Scientist: Which surface does this 73-residue minibinder cover on its target, a bacterial HIT domain-containing protein?

The target sequence is MSDSSFVNPNNTQARGDDTYKNIIDKIKEDKVCPFCPEQLALYHKNPIITENDTWLLTKNMYPYKGAKHHFLLIHKKHISSPEELSADAKKDLFDIILWTNRELKIPGGTFFMRYGDTRYTGASVAHLHAQLVSSDPTQEGYEPVLARIG

The starting binder is SRERFAELARQLRELLDEMRESEEAREDFHYVVIGALAIYRRGREAGEPLDDETVAEFERIEAEFRRILREAR

Here is the predicted structure of the unmutated complex.
Amino acid sequence: MSDSSFVNPNNTQARGDDTYKNIIDKIKEDKVCPFCPEQLALYHKNPIITENDTWLLTKNMYPYKGAKHHFLLIHKKHISSPEELSADAKKDLFDIILWTNRELKIPGGTFFMRYGDTRYTGASVAHLHAQLVSSDPTQEGYEPVLARIG
Amino acid sequence: SRERFAELARQLRELLDEMRESEEAREDFHYVVIGALAIYRRGREAGEPLDDETVAEFERIEAEFRRILREAR
């Protein structure tokens, strides 16, 4: 993932960032959510790979460049902070991560969760979700996967 | 208001135009487009006063967006 629109100063950032921000403000004001069930069913094209009581596993539609695997772990209910997770949801999260690693024979990966105020994280969606990313260092032309943290 | 939805449609068209040309834009913007389309759909369901031209533009935007998503991996 390259965030050239965030790099100091460029034409895309000047134009796209203003429009992007204005739409995000409207989304927040109207309290709509791309990861709530209705929107997910309408627009997310990858099938649900597995789920438990509190989380869904699906492929990211736009995986980071170089990733062999890039999954979304989406909390089934709309919450925005890990402080809102039940004890069961915390356990269920690691259960589904471990299932994924075992099922797909993932020898190593990076799991991360952007949470809270999206101005600090760079996340587009406040609905709590985690990402699981794994590369393939044996692939010809391998480069490390890059991600903006915030 | 009618102006709010007309403005949203214009803003969404700008993002969609960038998404056609750039994989990075598709990655960066697709959830924002989903959210904006949800605003539109909620307004339609609530009977908000949308003019016919704005409705037609949102429907074109959604159709084009769905085509872009079909090409995603």

Colleague: Its first two helices lie against the target helix bearing Thr19, Tyr20, Ile23 and Lys26. The second continues over the target's Pro34 loop and, with the third, flanks target Tyr43 and Tyr62. All structures here, and all verdicts on binding, are computed rather than measured. Each step is compared with the parent, the best design so far.

Scientist: Start with glutamine in place of the binder's Arg41, valine in place of Glu62 and lysine in place of Arg73. The first two hydrogen-bond to target Tyr43, while Arg73 hardly reaches the target. Is that bad news for binding?

Colleague: Yes, predicted binding suffers badly, and no reliable pose emerges. Changing both hydrogen-bond partners of that tyrosine may be responsible, though no single mutation can be blamed.

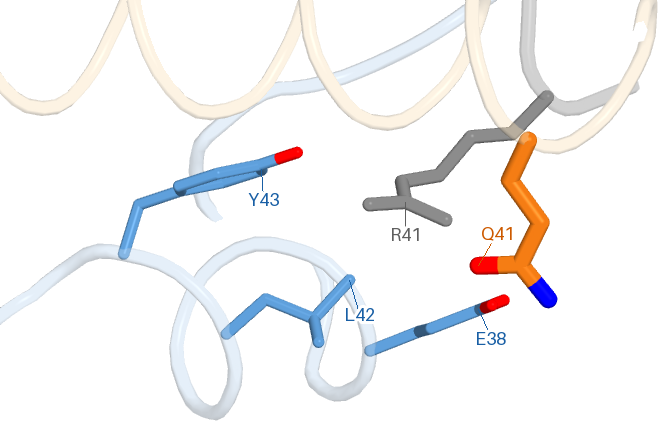
Glutamine in place of Arg41, overlaid on the parent's pose near target Leu42 and Tyr43, with the old side chain gray, the new one orange and target residues blue. These views use one predicted model apiece and draw its polar contacts as dashes; a bond that most other predictions lack is treated as absent in the text.

Scientist: Gln11 rests on target Thr19 and Ile23 and hydrogen-bonds to Lys26. How does glutamate in its place change binding?

Colleague: It boosts predicted binding and becomes the parent. Glu11 keeps the packing, hydrogen-bonds to target Asn22 and forms a salt bridge with Lys26, as does the binder's Glu7. Adding negative charge beside that lysine, with little change of shape, probably explains the gain.

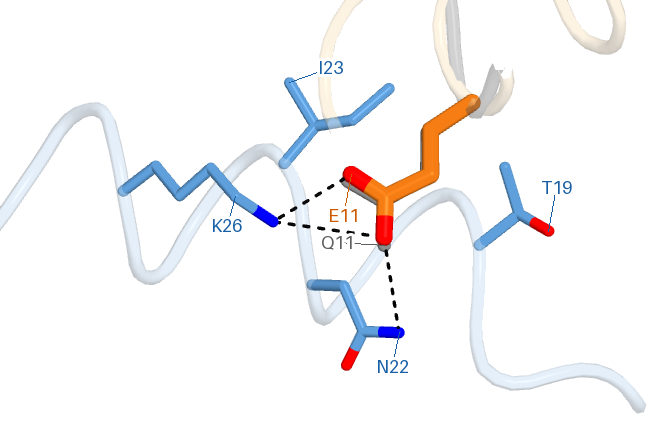
Glutamate in place of Gln11, with target Thr19, Asn22, Ile23 and Lys26.

Scientist: Does tryptophan in place of Tyr31, which lies against target Pro34, Phe35 and Val125, make a better or a worse binder?

Colleague: Neither; it is predicted to stay comparable, so the parent stands. The larger ring also reaches target Leu40, His44 and Leu72, but the extra contact brings no clear benefit.

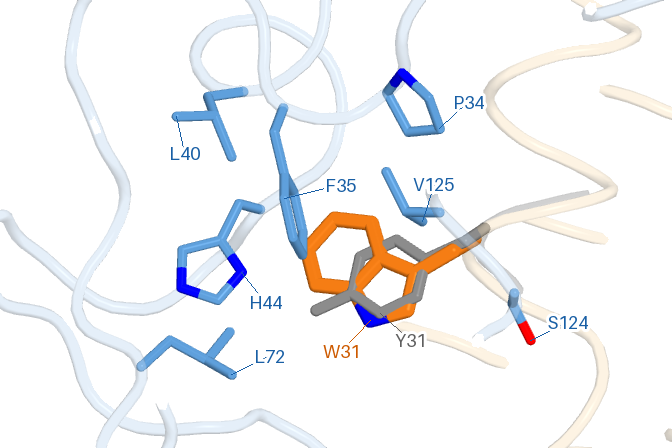
Tryptophan in place of Tyr31, among target Pro34, Phe35, Leu40, His44, Leu72 and Val125.

Scientist: Take tyrosine in place of Arg4, proline in place of Glu27 and arginine in place of Leu37. Arg4 pairs with target Glu29 and Asp30, and the others touch target Tyr62 and Tyr43, respectively. Does binding suffer?

Colleague: Yes, heavily in the prediction, which finds no dependable pose. Lost charge pairing, a proline straining the helix or a charge at a hydrophobic contact could each contribute.

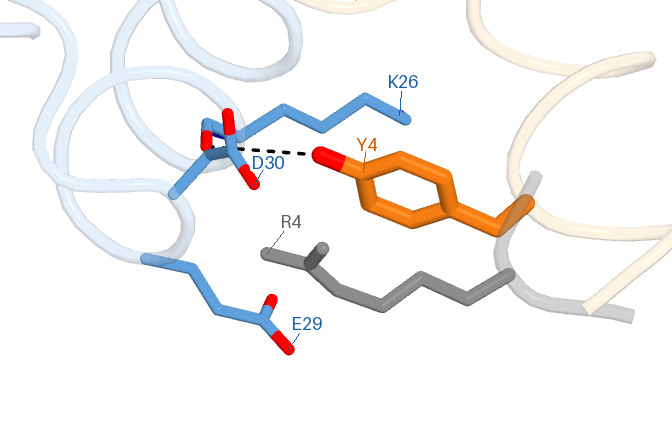
Tyrosine in place of Arg4, near target Lys26, Glu29 and Asp30.

Scientist: Phe29 sits against target Tyr20. Briefly, what does arginine in its place do?

Colleague: It erodes predicted binding. Arginine still touches that tyrosine, but the binder's Arg26 and Ala72 lose contact with target Tyr62. An aromatic ring probably fits here better than a flexible, charged chain.

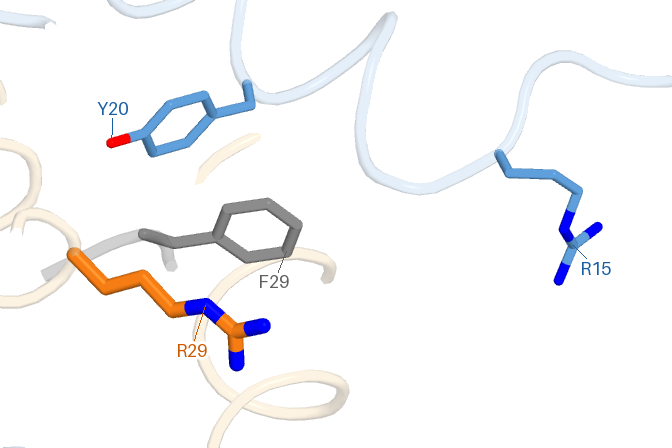
Arginine in place of Phe29, beside target Arg15 and Tyr20.

Scientist: Consider aspartate in place of Glu23, tyrosine in place of Leu37 and glycine in place of Arg41. In this parent Glu23 has no stable partner, Leu37 touches target Tyr43, and Arg41 contacts both that ring and target Leu42. Better or worse?

Colleague: A much worse binder by prediction, with no trustworthy pose. Glycine removes a contacting side chain and tends to loosen helices, while tyrosine may crowd the site, but their effects can't be separated.

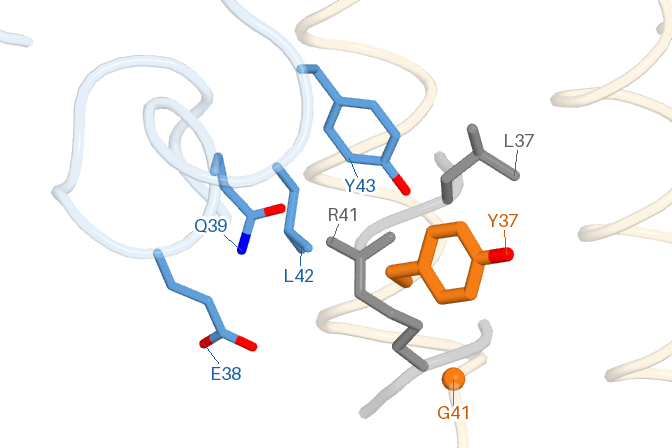
Glycine in place of Arg41 and tyrosine in place of Leu37, overlaid on the parent's pose near target Leu42 and Tyr43.

Scientist: What about glutamate in place of Arg26, asparagine in place of Tyr31 and valine in place of Gly35? Arg26 touches target Tyr62, Tyr31 lies by target Phe35, and Gly35 grazes target Ile27 and Val32. Is that bad news?

Colleague: No, the predicted news is neutral, and the parent stays. Glu26 still touches the tyrosine, Asn31 retains only target Pro34, and Val35 nestles against target Ile27, Val32 and Pro34. The valine's packing may offset the lost ring.

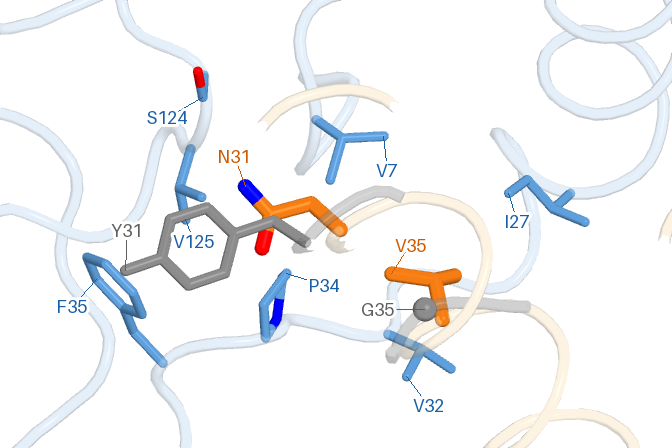
Asparagine in place of Tyr31 and valine in place of Gly35, near target Ile27, Val32, Pro34 and Phe35.

Scientist: How does binding respond to just glutamate in place of Arg41, the contact for target Leu42 and Tyr43?

Colleague: It weakens in the model. Glu41 holds no lasting contact with the target. It probably lacks arginine's reach, and nearby target Glu38 may repel it.

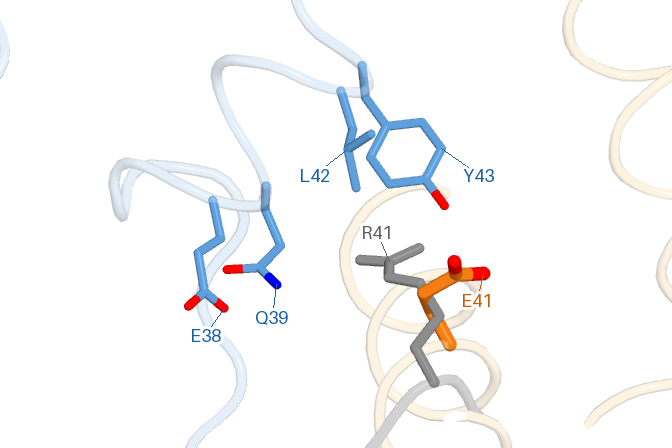
Glutamate in place of Arg41, near target Glu38, Leu42 and Tyr43.

Scientist: Ala38 tucks against target Val32 and Gln39. Is the binder better or worse with arginine in its place?

Colleague: Far worse, the prediction says. Arg38 gains a salt bridge with target Glu38, but the binder's Arg41 loses its hold on target Leu42 and Tyr43. The bulk seems to disrupt more than the charge pair repays.

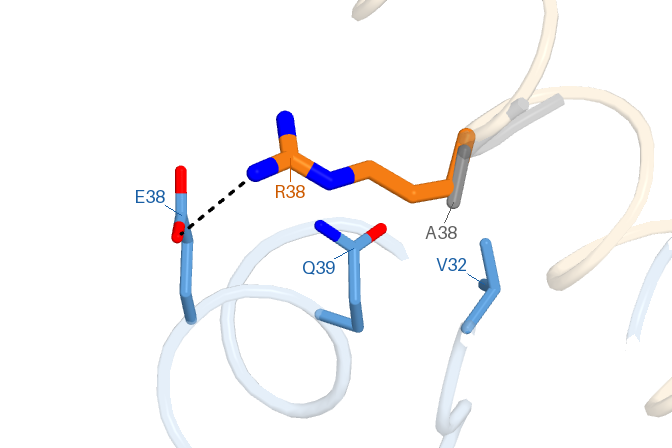
Arginine in place of Ala38, with target Val32, Glu38 and Gln39.

Scientist: Now aspartate in place of Glu11, lysine in place of Glu23 and arginine in place of Leu69. Glu11 bonds to target Asn22 and Lys26, Glu23 lacks a steady partner, and Leu69 touches target Tyr43 and Met61. Is this harmful?

Colleague: Yes, predicted binding suffers. Asp11 loses both polar links, perhaps because it is too short, and Lys23 finds no partner. Arg69 adds a hydrogen bond to the backbone of target Tyr43 but lies against positively charged Lys45. The blame can't be apportioned.

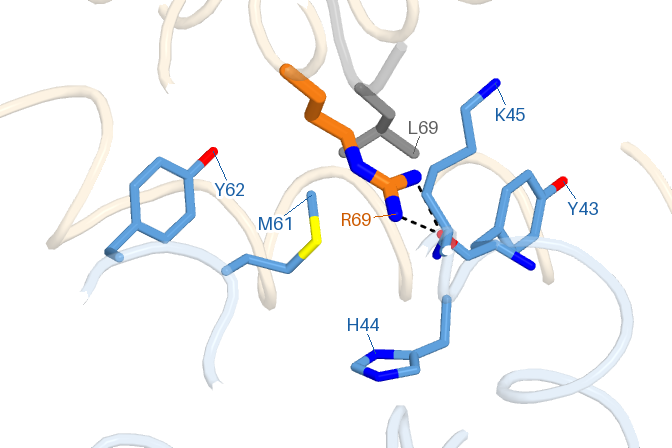
Arginine in place of Leu69, near target Tyr43, Lys45 and Met61.

Scientist: Try phenylalanine in place of Tyr31, tyrosine in place of Ile34 and threonine in place of Arg41. The first two share target Pro34, and the last two share target Tyr43. What is the effect?

Colleague: Predicted binding erodes. Phe31 leaves the proline, Tyr34 hydrogen-bonds to target His44, and Thr41 only brushes Tyr43. Losing the arginine's bond is one plausible cause among these.

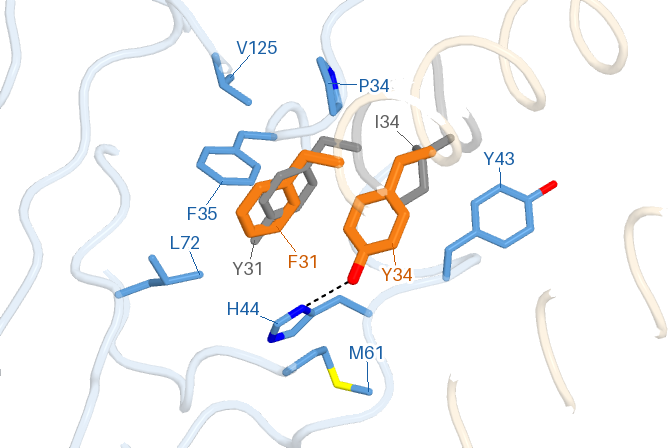
Phenylalanine in place of Tyr31 and tyrosine in place of Ile34, near target Pro34, Phe35, Tyr43 and His44.

Scientist: How would you rate histidine in place of Arg4, alanine in place of Arg70 and lysine in place of Arg73? Arg4 pairs with target Glu29 and Asp30, while the others skim the target around Lys45.

Colleague: As a much worse binder, computationally. His4 loses both salt bridges, Ala70 stays peripheral, and Lys73 gains a backbone hydrogen bond with target Met61. The lost charge pairs are the likeliest cause, though untested alone.

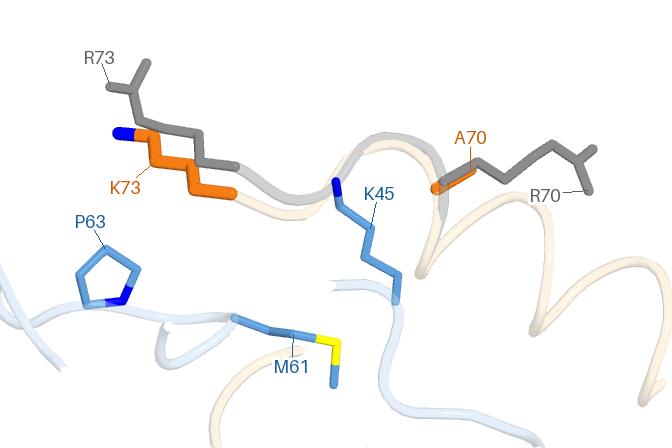
Lysine in place of Arg73 and alanine in place of Arg70, near target Lys45, Met61 and Pro63.

Scientist: Glu11 touches target Thr19, Asn22, Ile23 and Lys26. Is leucine in its place bad news?

Colleague: Yes, predicted binding falls sharply. Leucine keeps only target Ile23. A hydrocarbon side chain can form neither the hydrogen bond nor the salt bridge, which probably accounts for the drop.

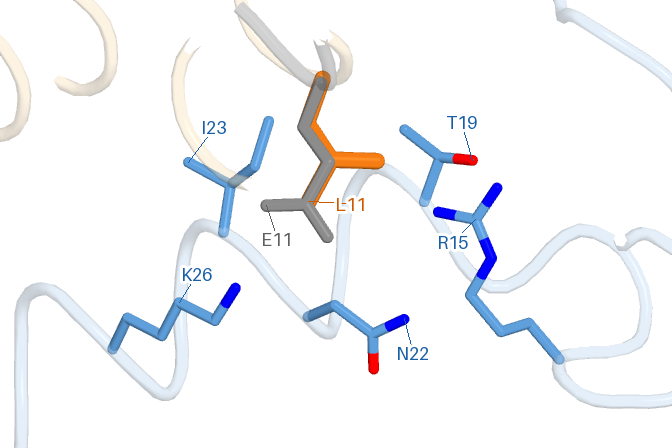
Leucine in place of Glu11, facing target Thr19, Asn22, Ile23 and Lys26.

Scientist: And what does serine in place of Glu11 do, given those same four partners?

Colleague: It severely erodes predicted binding. Serine also retains only target Ile23, and the binder's Glu7 loses its bridge to target Lys26. Polarity without length or charge appears insufficient.

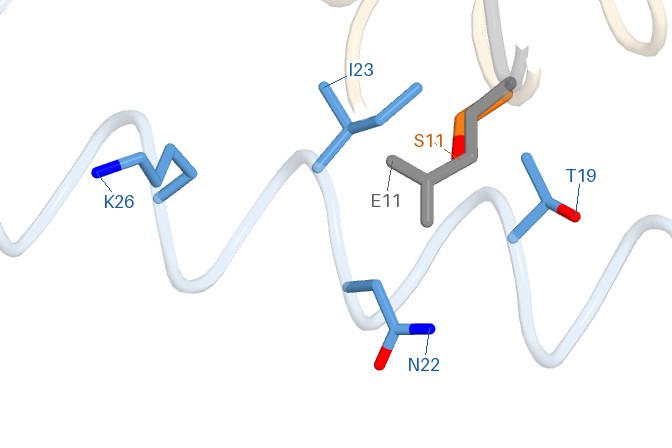
Serine in place of Glu11, facing target Thr19, Asn22, Ile23 and Lys26.

Scientist: Suppose we put phenylalanine in place of Leu8, asparagine in place of His30 and asparagine in place of Arg41. Leu8 touches target Ile23 and Lys26, His30 touches target Tyr62, and Arg41 bonds to target Tyr43. Better or worse?

Colleague: Far worse in the model. Those contacts survive, but the pose moves, and salt bridges to target Lys26 and Glu29 from the binder's Glu7 and Arg4 break. The bulkier Phe8 might displace the first helix, but that is conjecture.

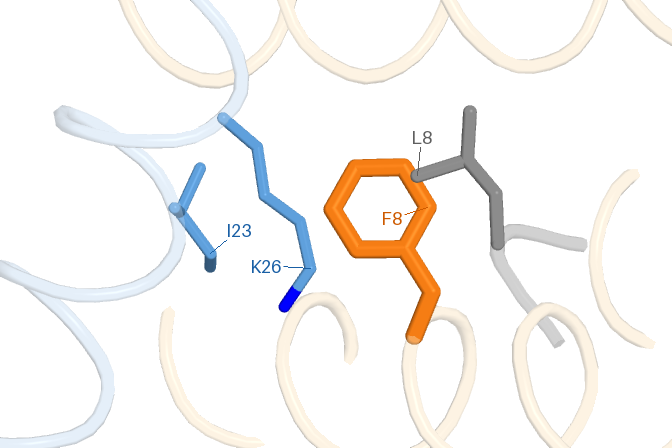
Phenylalanine in place of Leu8, against target Ile23 and Lys26.

Scientist: Take glutamine in place of Glu27, glutamate in place of Asp28 and tryptophan in place of Tyr31. Glu27 touches target Tyr62, Asp28 pairs with target Arg148, and Tyr31 meets target Pro34, Phe35 and Val125. Does binding suffer?

Colleague: No, predicted binding rises, and this becomes the parent. Gln27 adds a hydrogen bond to the backbone of target Pro63, Trp31 again extends to target Leu40, His44 and Leu72, and Glu28 merely grazes target Tyr20. Tryptophan alone was neutral, so the gain probably needs at least one of its companions.

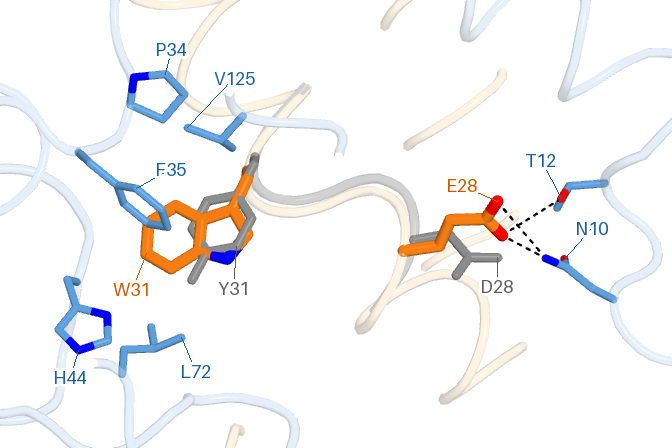
Tryptophan in place of Tyr31 and glutamate in place of Asp28, with target Pro34, Phe35, His44, Leu72 and Val125.

Scientist: What follows from tryptophan in place of Arg66, glycine in place of Leu69 and threonine in place of Arg73? Arg66 touches target Tyr43 and bonds to the Leu42 backbone, Leu69 meets target Tyr43, Met61 and Tyr62, and Arg73 shares a backbone bond with target Met61.

Colleague: Predicted binding improves, and all three are kept. Trp66 lies against target Tyr43 and Lys45, the Gly69 backbone hydrogen-bonds to target Tyr62, and Thr73 scarcely contacts the target. A large ring beside a vacated space may let the third helix settle differently, though no mutation earns individual credit.

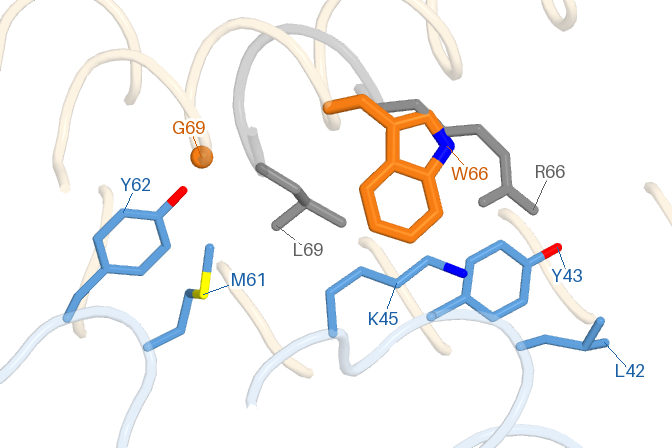
Glycine in place of Leu69 and tryptophan in place of Arg66, near target Tyr43, Lys45, Met61 and Tyr62.

Scientist: Which design comes out best overall?

Colleague: That last one, carrying Glu11, Gln27, Glu28, Trp31, Trp66, Gly69 and Thr73. It has a confidently modelled interface and is predicted to bind far better than the start.

Its sequence is SRERFAELARELRELLDEMRESEEARQEFHWVVIGALAIYRRGREAGEPLDDETVAEFERIEAEFWRIGREAT

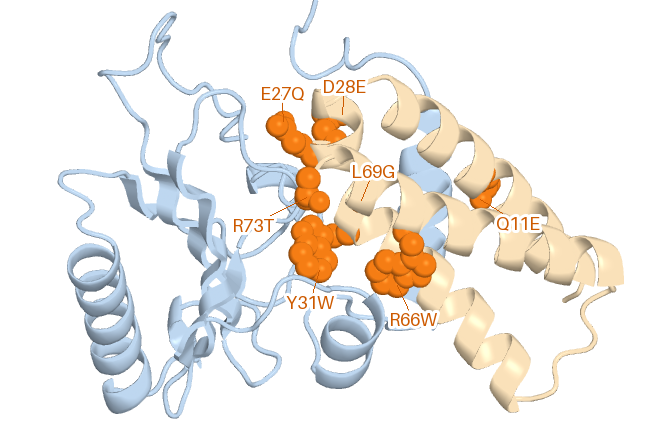
The final complex, with the target pale blue, the binder pale orange and side chains that differ from the start as orange spheres.

Scientist: So what does this target want from a binder?

Colleague: The predictions most clearly favor glutamate at binder position 11, with the reach and charge to engage target Asn22 and Lys26. They also favor keeping Phe29 against target Tyr20, small Ala38 by target Gln39 and Arg41 bonded to target Tyr43. Arg4 facing target Glu29 and Asp30 looks useful, on weaker evidence.

Binder Leu8, Leu15, Val32 and Ile39 supply hydrophobic packing along the target's Ile23 helix, while position 31 tolerates some variety. Gln27, Glu28 and Trp31 are favored as a set, as are Trp66, Gly69 and Thr73. The predictions argue against short or greasy residues at 11, arginine at 29 or 38, and glutamate at 41, and a new salt bridge is no bargain if neighboring contacts break.